Antibody Fv mutants against a prophage protein

Target, a prophage protein: MALPYATWKVSDDKELKLRLTSLQATKVEEKIGANLLKMFMPAEGEAFALPPLKVMLLLTHGALQKFEHGLSFEDVSDLYDDYVDNGGDQAAFMADVILPMLQVSGFMPREKTSKKTPKKSKAKMEVVE

Starting Fv, numbered sequentially along each chain: VH: QVQLQQSGPRLVRPSQTLSLTCAISGDSSSFSNAFRNWIRQSPSRGLEWLGYTFYFFPVYNDYAVSVKSRITVNPDTSRNQFTLQLNSVTPEDTALYYCARVAANGKGHYWGQGTLVTVSS VL: QSALTQPASVSGSPGQSITISCTGTSSDPVSIKYVSWYQQHPDKAPKVLLYYVSKRPSGVSSRFSGSKSGNTASLTISGLQAEDQADYHCSSFPFFKNLVFGGGTKLTVL

A model of the two together, with the target as the first chain:
């Protein structure tokens, strides 16, 4: 069963739960001044780039509110510094925390479910965009 | 259990386009959390990364400088597959071609079976 | 450009430990932090042994360990066995940058 939240292992002794609710997502969008999904849209065909750290921490702050009510943005920044002191970095934070959090919160696109071999569709595996 | 299955021609004439397809099965939830790579291997040069496609809302691509002017890697998220097109091939492009899916967090490294592509007249 | 340098070959006897180095051509510490190691037997696709320098995926023997120092990552194989005879590749897999491979190292078990 998939968990309804993602986790942030700040240190061996500290692990926090993350779920970005629709309400918190709108508050994050207000603070950023832009649509959340648009923050990750580069110019077409460009390589992926990390969003600004501030954007990542704002997302994290919003996503912590469901389970860690009362944490300020400054508290989240301090937690991130602890994370870095324990071997973390911004790339690992994106891969291990932000992407899973966006996925469990429903903000990442899903692939169509096609676990079984499609009926008579092996001929349809030709190259298509 | 994630599996990568490659398909495409094994013989290509010089100046033509090499096209390969990689189909991924067994993991429908992780398309946007993984880099889908094309890599080739020759006896003299070892493993050579060619490029990736990464789907995170829009599609992101990056390519090795050595092939950047000739290569395109395209995802097909509806079929959970991705393709390589390498234009204007020469005998120097003869190699064993692999597709590989590598999760963004480094957990989950899956390789296709390999396709030996020969470029000759 | 940034390439990873490996020795062309190493050898060892059964039961010994051997170390294979992977050195970046740049002084970028982030690229070394994301080094992965792959084992490749003849006519087989590469199989991951380690990622993030020292993390082992499930199912990989604890005889394979990794470390880094400065701009060099190292793979150590302890208790060498005949089945360890293979090619070993390092790669830098920074989450947001080009995947780079070393030249490979042929391990011979004597």
């Amino acid at each position: 069963m998939a968990l309804p939240y993602a986790t942030w292992k700040v240190s061996d002794d500290k692990e926090l739960k993350l779920r970005l609710t629709s309400l918190q997502a709108t508050k994050v969008e207000e603070k950023i001044g832009a649509n959340l999904l648009k923050m990750f849209m580069p110019a077409e065909g460009e390589a992926f780039a990390l969003p600004p750290l501030k954007v990542m921490l704002l997302l994290t702050h919003g996503a912590l509110q469901k389970f860690e009510h009362g944490l300020s943005f400054e508290d989240v920044s301090d937690l991130y510094d602890d994370y870095v002191d324990n071997g973390g970095d911004q790339a690992a934070f994106m891969a291990d925390v932000i992407l899973p959090m966006l996925q469990v919160s429903g903000f990442m696109p899903r692939e169509k479910t096609s676990k079984k071999t499609p009926k008579k569709s092996k001929a349809k595996m030709e190259v298509v965009e | 259990q994630v599996q990568l299955q490659q398909s495409g021609p094994r013989l290509v004439r010089p100046s033509q386009t090499l096209s390969l397809t990689c189909a991924i099965s067994g993991d429908s939830s992780s398309f946007s959390n993984a880099f889908r790579n094309w890599i080739r291997q020759s006896p003299s040069r070892g493993l050579e990364w060619l490029g990736y496609t990464f789907y995170f809302f829009p599609v992101y691509n990056d390519y090795a400088v050595s092939v950047k002017s000739r290569i395109t890697v395209n995802p097909d998220t509806s079929r959970n597959q991705f393709t390589l097109q390498l234009n204007s091939v020469t005998p120097e492009d003869t190699a064993l071609y692999y597709c590989a899916r590598v999760a963004a967090n480094g957990k989950g490294h899956y390789w296709g079976q390999g396709t030996l592509v020969t470029v000759s007249s | 450009q940034s390439a990873l340098t490996q020795p062309a070959s190493v050898s060892g006897s059964p039961g010994q430990s051997i170390t294979i180095s992977c050195t970046g051509t740049s002084s970028d510490p982030v690229s070394i932090k994301y080094v992965s190691w792959y084992q490749q037997h003849p006519d087989k696709a590469p199989k991951v042994l380690l990622y993030y320098v020292s993390k082992r995926p499930s199912g990989v023997s604890s005889r394979f360990s990794g470390s880094k120092s400065g701009n060099t990552a190292s793979l150590t194989i302890s208790g060498l066995q005949a089945e360890d005879q293979a090619d070993y590749h390092c790669s830098s897999f920074p989450f947001f940058k080009n995947l780079v491979f070393g030249g490979g190292t042929k391990l011979t078990v004597l």

All structures and effects on binding described here were computed, not measured.

Mutant 1. Heavy R36K/F54Y with light F96I lowered predicted affinity relative to the starting design. Heavy F54 had rested against target F48, and light F96 against target F48, L50, A91 and M94, while heavy R36 had no consistent partner. The mutant could not be placed reliably, so disruption of this hydrophobic patch was only a possible explanation.

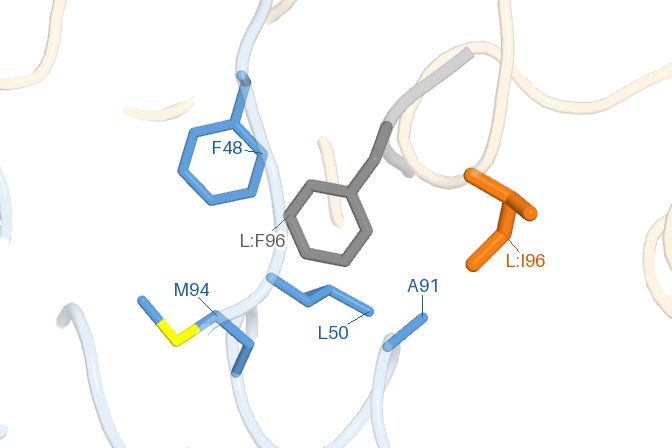
Light F96I beside target F48, L50, A91 and M94, with the old side chain gray, the new one orange and target residues blue. Dashes in these pictures mark polar contacts in a single prediction; the description keeps to bonds found in a majority of the models.

Mutant 2. With heavy F54Y/Y60F/N105E, predicted binding was much weaker. Y60F removed the hydroxyl that probably supplied a hydrogen bond to the target F40 backbone. N105E put a charge where asparagine had met target A95, and F54Y added polarity beside target F48. Any of these could have been costly, but the modelled complex was too uncertain to tell.

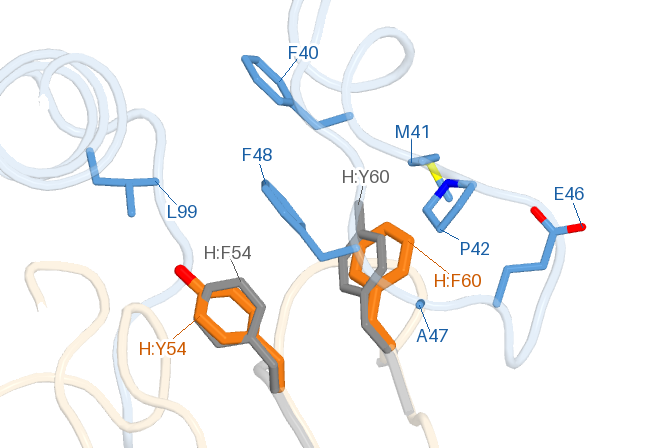
Heavy Y60F/F54Y, overlaid on the earlier design's pose, near target F40, P42, A47 and F48.

Mutant 3. Heavy P58G/Y60S/A104V came out ahead in the prediction and became the best design so far. As the antibody repositioned, heavy G58 gave up proline's contact with target M41, and heavy S60 lost the bond to target F40 but stayed against A47 and F48. Heavy V104 settled against target L99, which alanine had only grazed. Better hydrophobic packing or a more flexible CDR-H2 may have outweighed the losses.

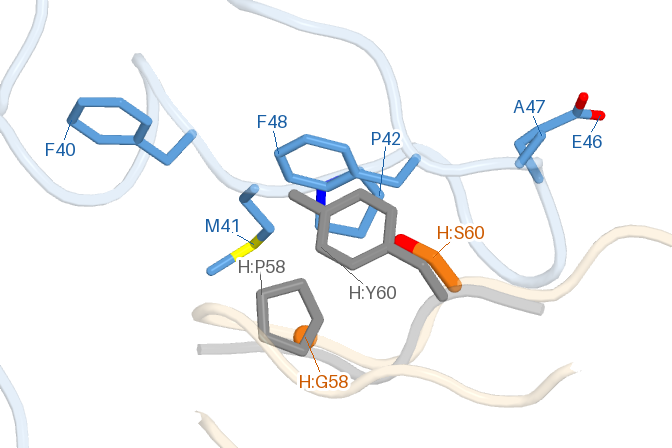
Heavy Y60S/P58G with target F40, M41, P42, A47 and F48.

Mutant 4. Predicted affinity fell with heavy D27Q/S32F/N61R. Heavy F32 gained packing against target P109 and M125, and heavy R61 preserved the main-chain hydrogen bonds to target E46 and A47. D27Q removed a negative charge near target K112 and K115, but those contacts had been marginal and did not clearly explain the result.

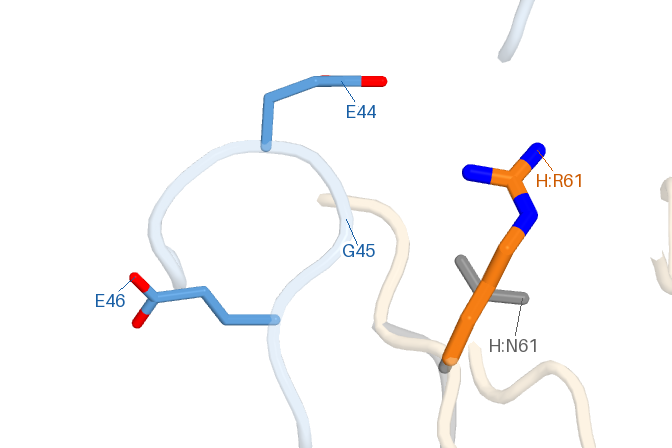
Heavy N61R near target E44, G45 and E46.

Mutant 5. Heavy N33R/F56I came out far behind the best design so far in the prediction. Heavy N33 had hydrogen-bonded to target Q103, and the heavy F56 ring had sat among target F40, F48, M94, L99, L102 and M108. The mutations thus altered both a polar and a hydrophobic contact, and without a dependable structure neither could be singled out.

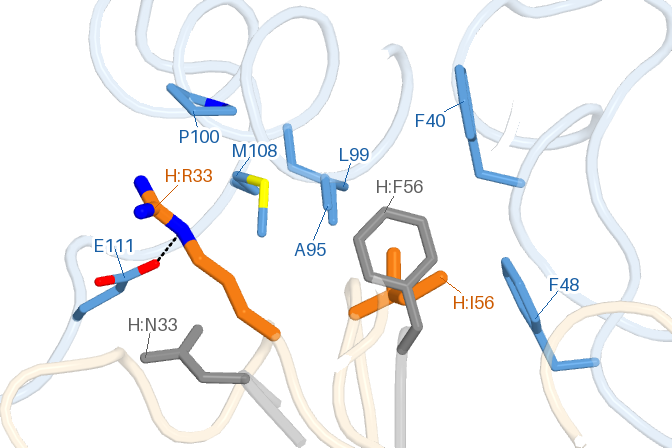
Heavy F56I/N33R with target F40, F48, L99, M108 and E111.

Mutant 6. For heavy F56W/N61V, predicted affinity was much lower. Tryptophan may have been too bulky for the hydrophobic pocket around heavy F56, or branched valine may have distorted the backbone that paired with target E46 and A47. No trustworthy placement emerged to test either idea.

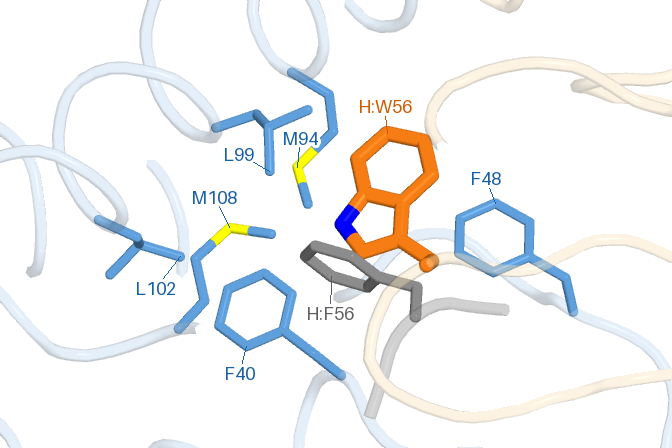
Heavy F56W among target F40, F48, M94, L99, L102 and M108.

Mutant 7. Heavy S28T/S32F with light Y34L weakened predicted binding. Light Y34 had hydrogen-bonded to target D89 and the A92 backbone, which a leucine side chain cannot do. The antibody moved, and light K33 lost its salt bridge to target D89 and its bond to the G87 backbone. Heavy F32 met target M108, while heavy T28 had no lasting contact. The missing polar bonds were a plausible cause.

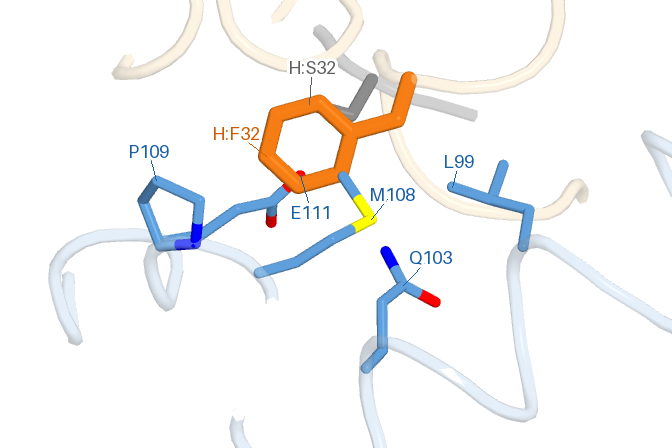
Heavy S32F near target L99, Q103, M108, P109 and E111.

Mutant 8. Predicted affinity rose with heavy S32P/N33R/G108S, and these mutations were carried forward. In an adjusted pose, heavy R33 kept the hydrogen bond to target Q103 and laid its longer side chain against Q103 and M108, although light F96 left target L50. Heavy P32 and S108 made no persistent contact. Since N33R had also been in mutant 5, its value seemed to depend on context, perhaps on proline shaping CDR-H1.

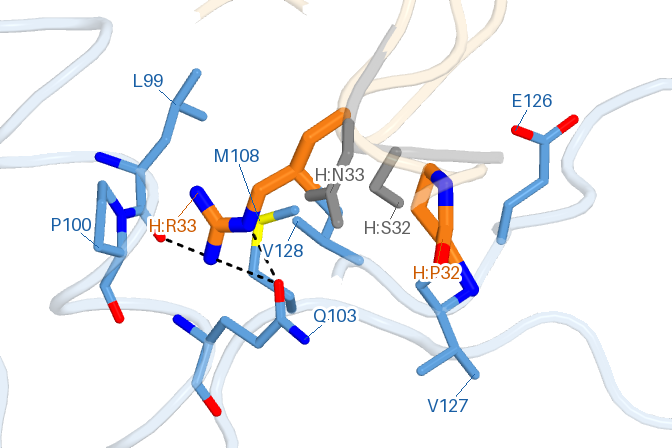
Heavy N33R/S32P, with the old binder overlaid on the new pose, near target L99, P100, Q103 and M108.

Mutant 9. Heavy F31S with light F95V gave stronger predicted binding and became the best design so far. Heavy F31 had lacked a stable partner, and serine lightly brushed target Q103. Light V95 retained target A91 and A95 but released F48, L50 and M94. The smaller side chains may have let the antibody reseat: the heavy S30 backbone now bonded to target Q103, heavy F57 reached target L36, and heavy V104 reached target A95.

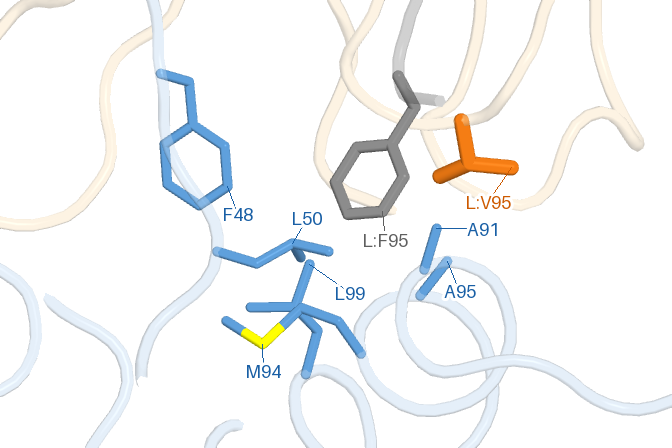
Light F95V with target F48, L50, A91, M94 and A95.

Mutant 10. Heavy R33L/R36W/A103L sharply lowered predicted affinity. In the best design so far, heavy R33 and R36 both formed salt bridges with target E111, and R33 also contacted target M108 and bonded to the P109 backbone. In the displaced mutant, heavy L33 lay against target L99 instead, while heavy W36 and L103 had no regular partners. Losing the positive charges facing target E111 probably contributed.

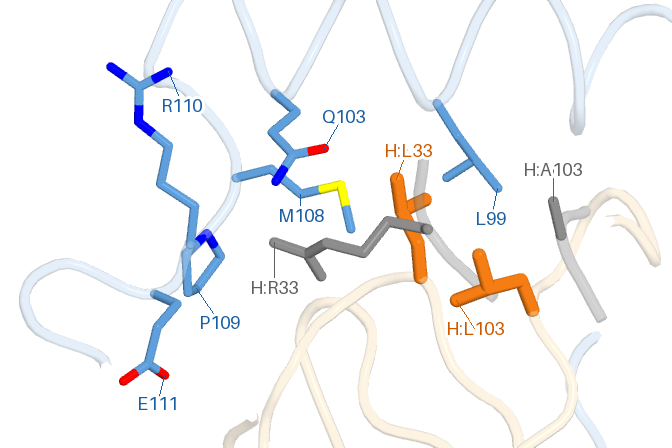
Heavy R33L/A103L near target L99, M108, P109 and E111.

Mutant 11. Heavy S30E/F54L came out behind in the prediction. Heavy E30 lost the backbone bond to target Q103. Heavy L54 still met target F48, but heavy F56 lost target L102 and M108, and heavy F57 exchanged target L36 for M108. The heavy F54 ring may therefore have helped position its aromatic neighbours.

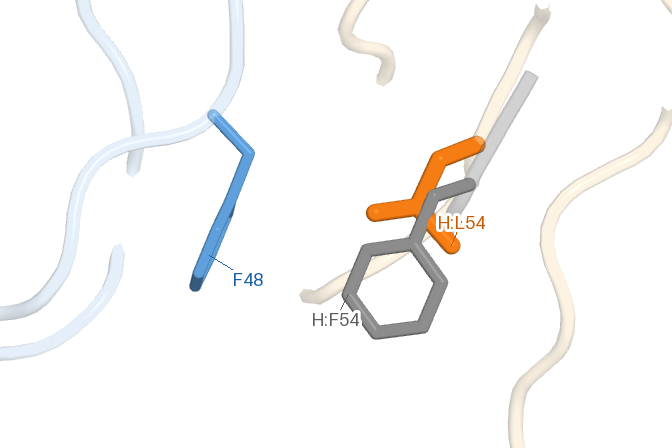
Heavy F54L beside target F48.

Mutant 12. Predicted binding was weaker for heavy S29V/S60R with light F96Y. Light Y96 bonded to the target A91 backbone and kept L50, but left F48, M94, A95 and L99, possibly because its hydroxyl suited that nonpolar surface poorly. Heavy R60 met target P42 instead of F48, and heavy V29 lost a backbone bond to target Q103. The altered pose brought new contacts, including heavy S31 with target E111, that apparently did not compensate.

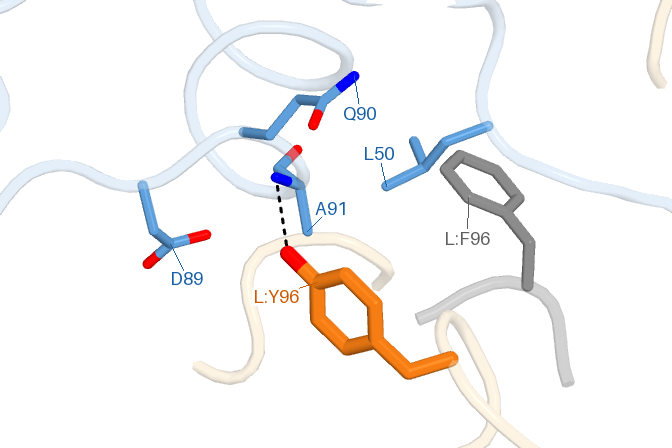
Light F96Y, with the old binder overlaid on the new pose, near target L50, D89, Q90 and A91.

Mutant 13. Heavy Y55L/F56I/V59W left predicted affinity essentially unchanged and was not kept. Heavy L55 retained target P109 and E111, heavy I56 held target F40, F48 and L99 but not M94, L102 or M108, and heavy W59 only skimmed target E111. New contacts from heavy F57 to target F107 and M108, and from heavy T77 to target T113, may have offset losses that included the heavy R36 salt bridge.

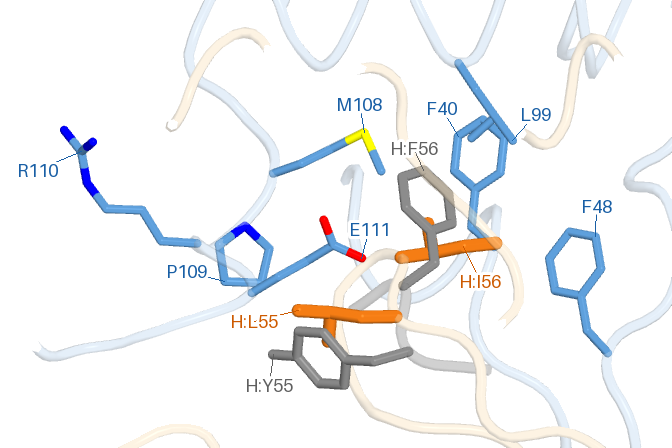
Heavy F56I/Y55L with target F40, F48, L99, P109 and E111.

Mutant 14. Predicted affinity fell steeply with heavy S30F/G58Y and light F96L. Heavy Y58 gained a bond to the target F40 backbone and contact with F40, M41 and P42. However, heavy F30 lost the bond to target Q103, light L96 lost target A91, A95 and L99, and heavy R36 parted from target E111. Added bulk or loss of the light F96 ring may have driven the accompanying change in pose.

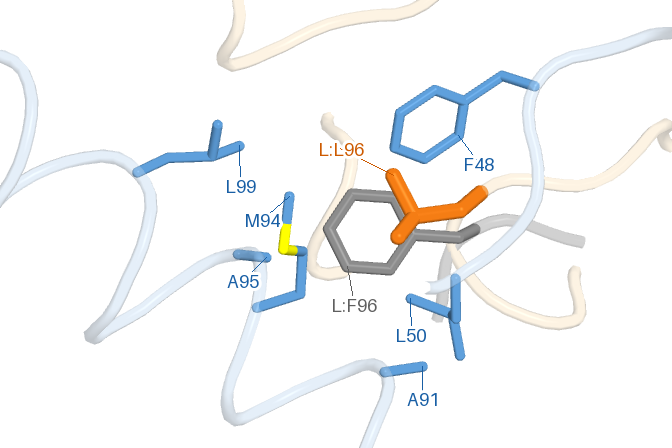
Light F96L among target F48, L50, A91, M94, A95 and L99.

Mutant 15. Heavy R33H/F57R made predicted binding far weaker. Histidine, shorter and mostly neutral, was unlikely to replace the salt bridge to target E111, and F57R put a charge where a ring had met target L36, L37, F40 and P109. Both explanations remained tentative because the mutant's placement was uncertain.

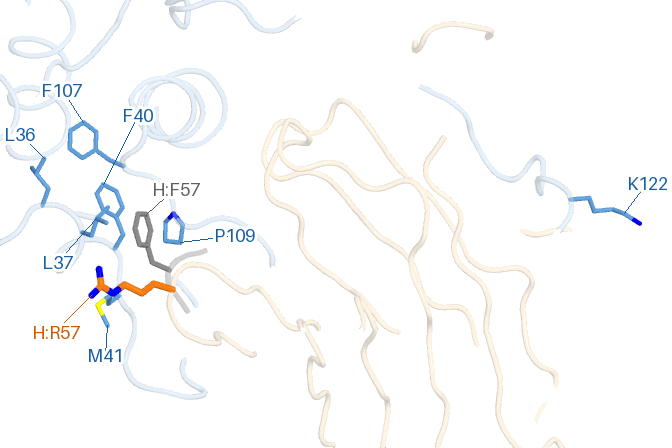
Heavy F57R near target L36, L37, F40 and P109.

Mutant 9 was the best design overall, with much higher predicted affinity than the start and a moderately confident modelled interface. It carried heavy F31S/S32P/N33R/P58G/Y60S/A104V/G108S and light F95V.

Final sequence: VH: QVQLQQSGPRLVRPSQTLSLTCAISGDSSSSPRAFRNWIRQSPSRGLEWLGYTFYFFGVSNDYAVSVKSRITVNPDTSRNQFTLQLNSVTPEDTALYYCARVAVNGKSHYWGQGTLVTVSS VL: QSALTQPASVSGSPGQSITISCTGTSSDPVSIKYVSWYQQHPDKAPKVLLYYVSKRPSGVSSRFSGSKSGNTASLTISGLQAEDQADYHCSSFPVFKNLVFGGGTKLTVL

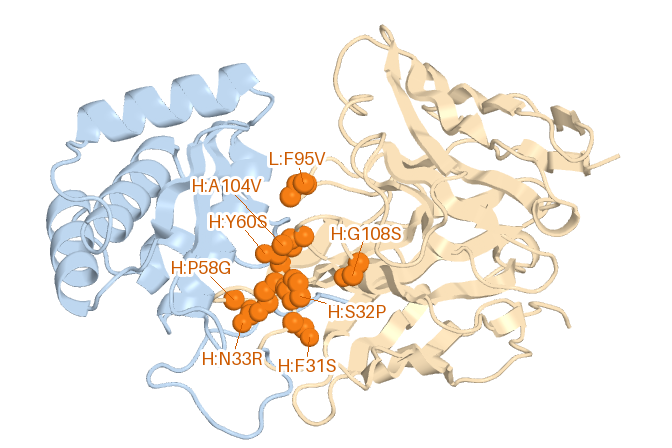
The whole final complex, with the target pale blue, the binder pale orange and side chains that differ from the start as orange spheres.

The predictions favored a hydrophobic core with polar edges, although combined mutations left individual contributions inferred. Phenylalanines at heavy 54, 56 and 57 and light 96 covered the target surface around L36, F40, F48, M94 and L99, supported by valines at heavy 104 and light 95. At one edge, heavy R33 and R36 paired with target E111, and the heavy S29 and S30 backbones bonded to target Q103. At another, light K33 and Y34 engaged target D89, while the heavy N61 backbone paired with target E46 and A47. Small residues were favored at heavy 31, 58 and 60, and aliphatic replacements at heavy 55 and 56 were tolerated in one combination. The predictions disfavored combinations that removed the charged or hydrogen-bonding partners at heavy 33 or light 34, replaced heavy F54 or light F96, enlarged heavy 29, 30 or 56, or put a charge at heavy 57.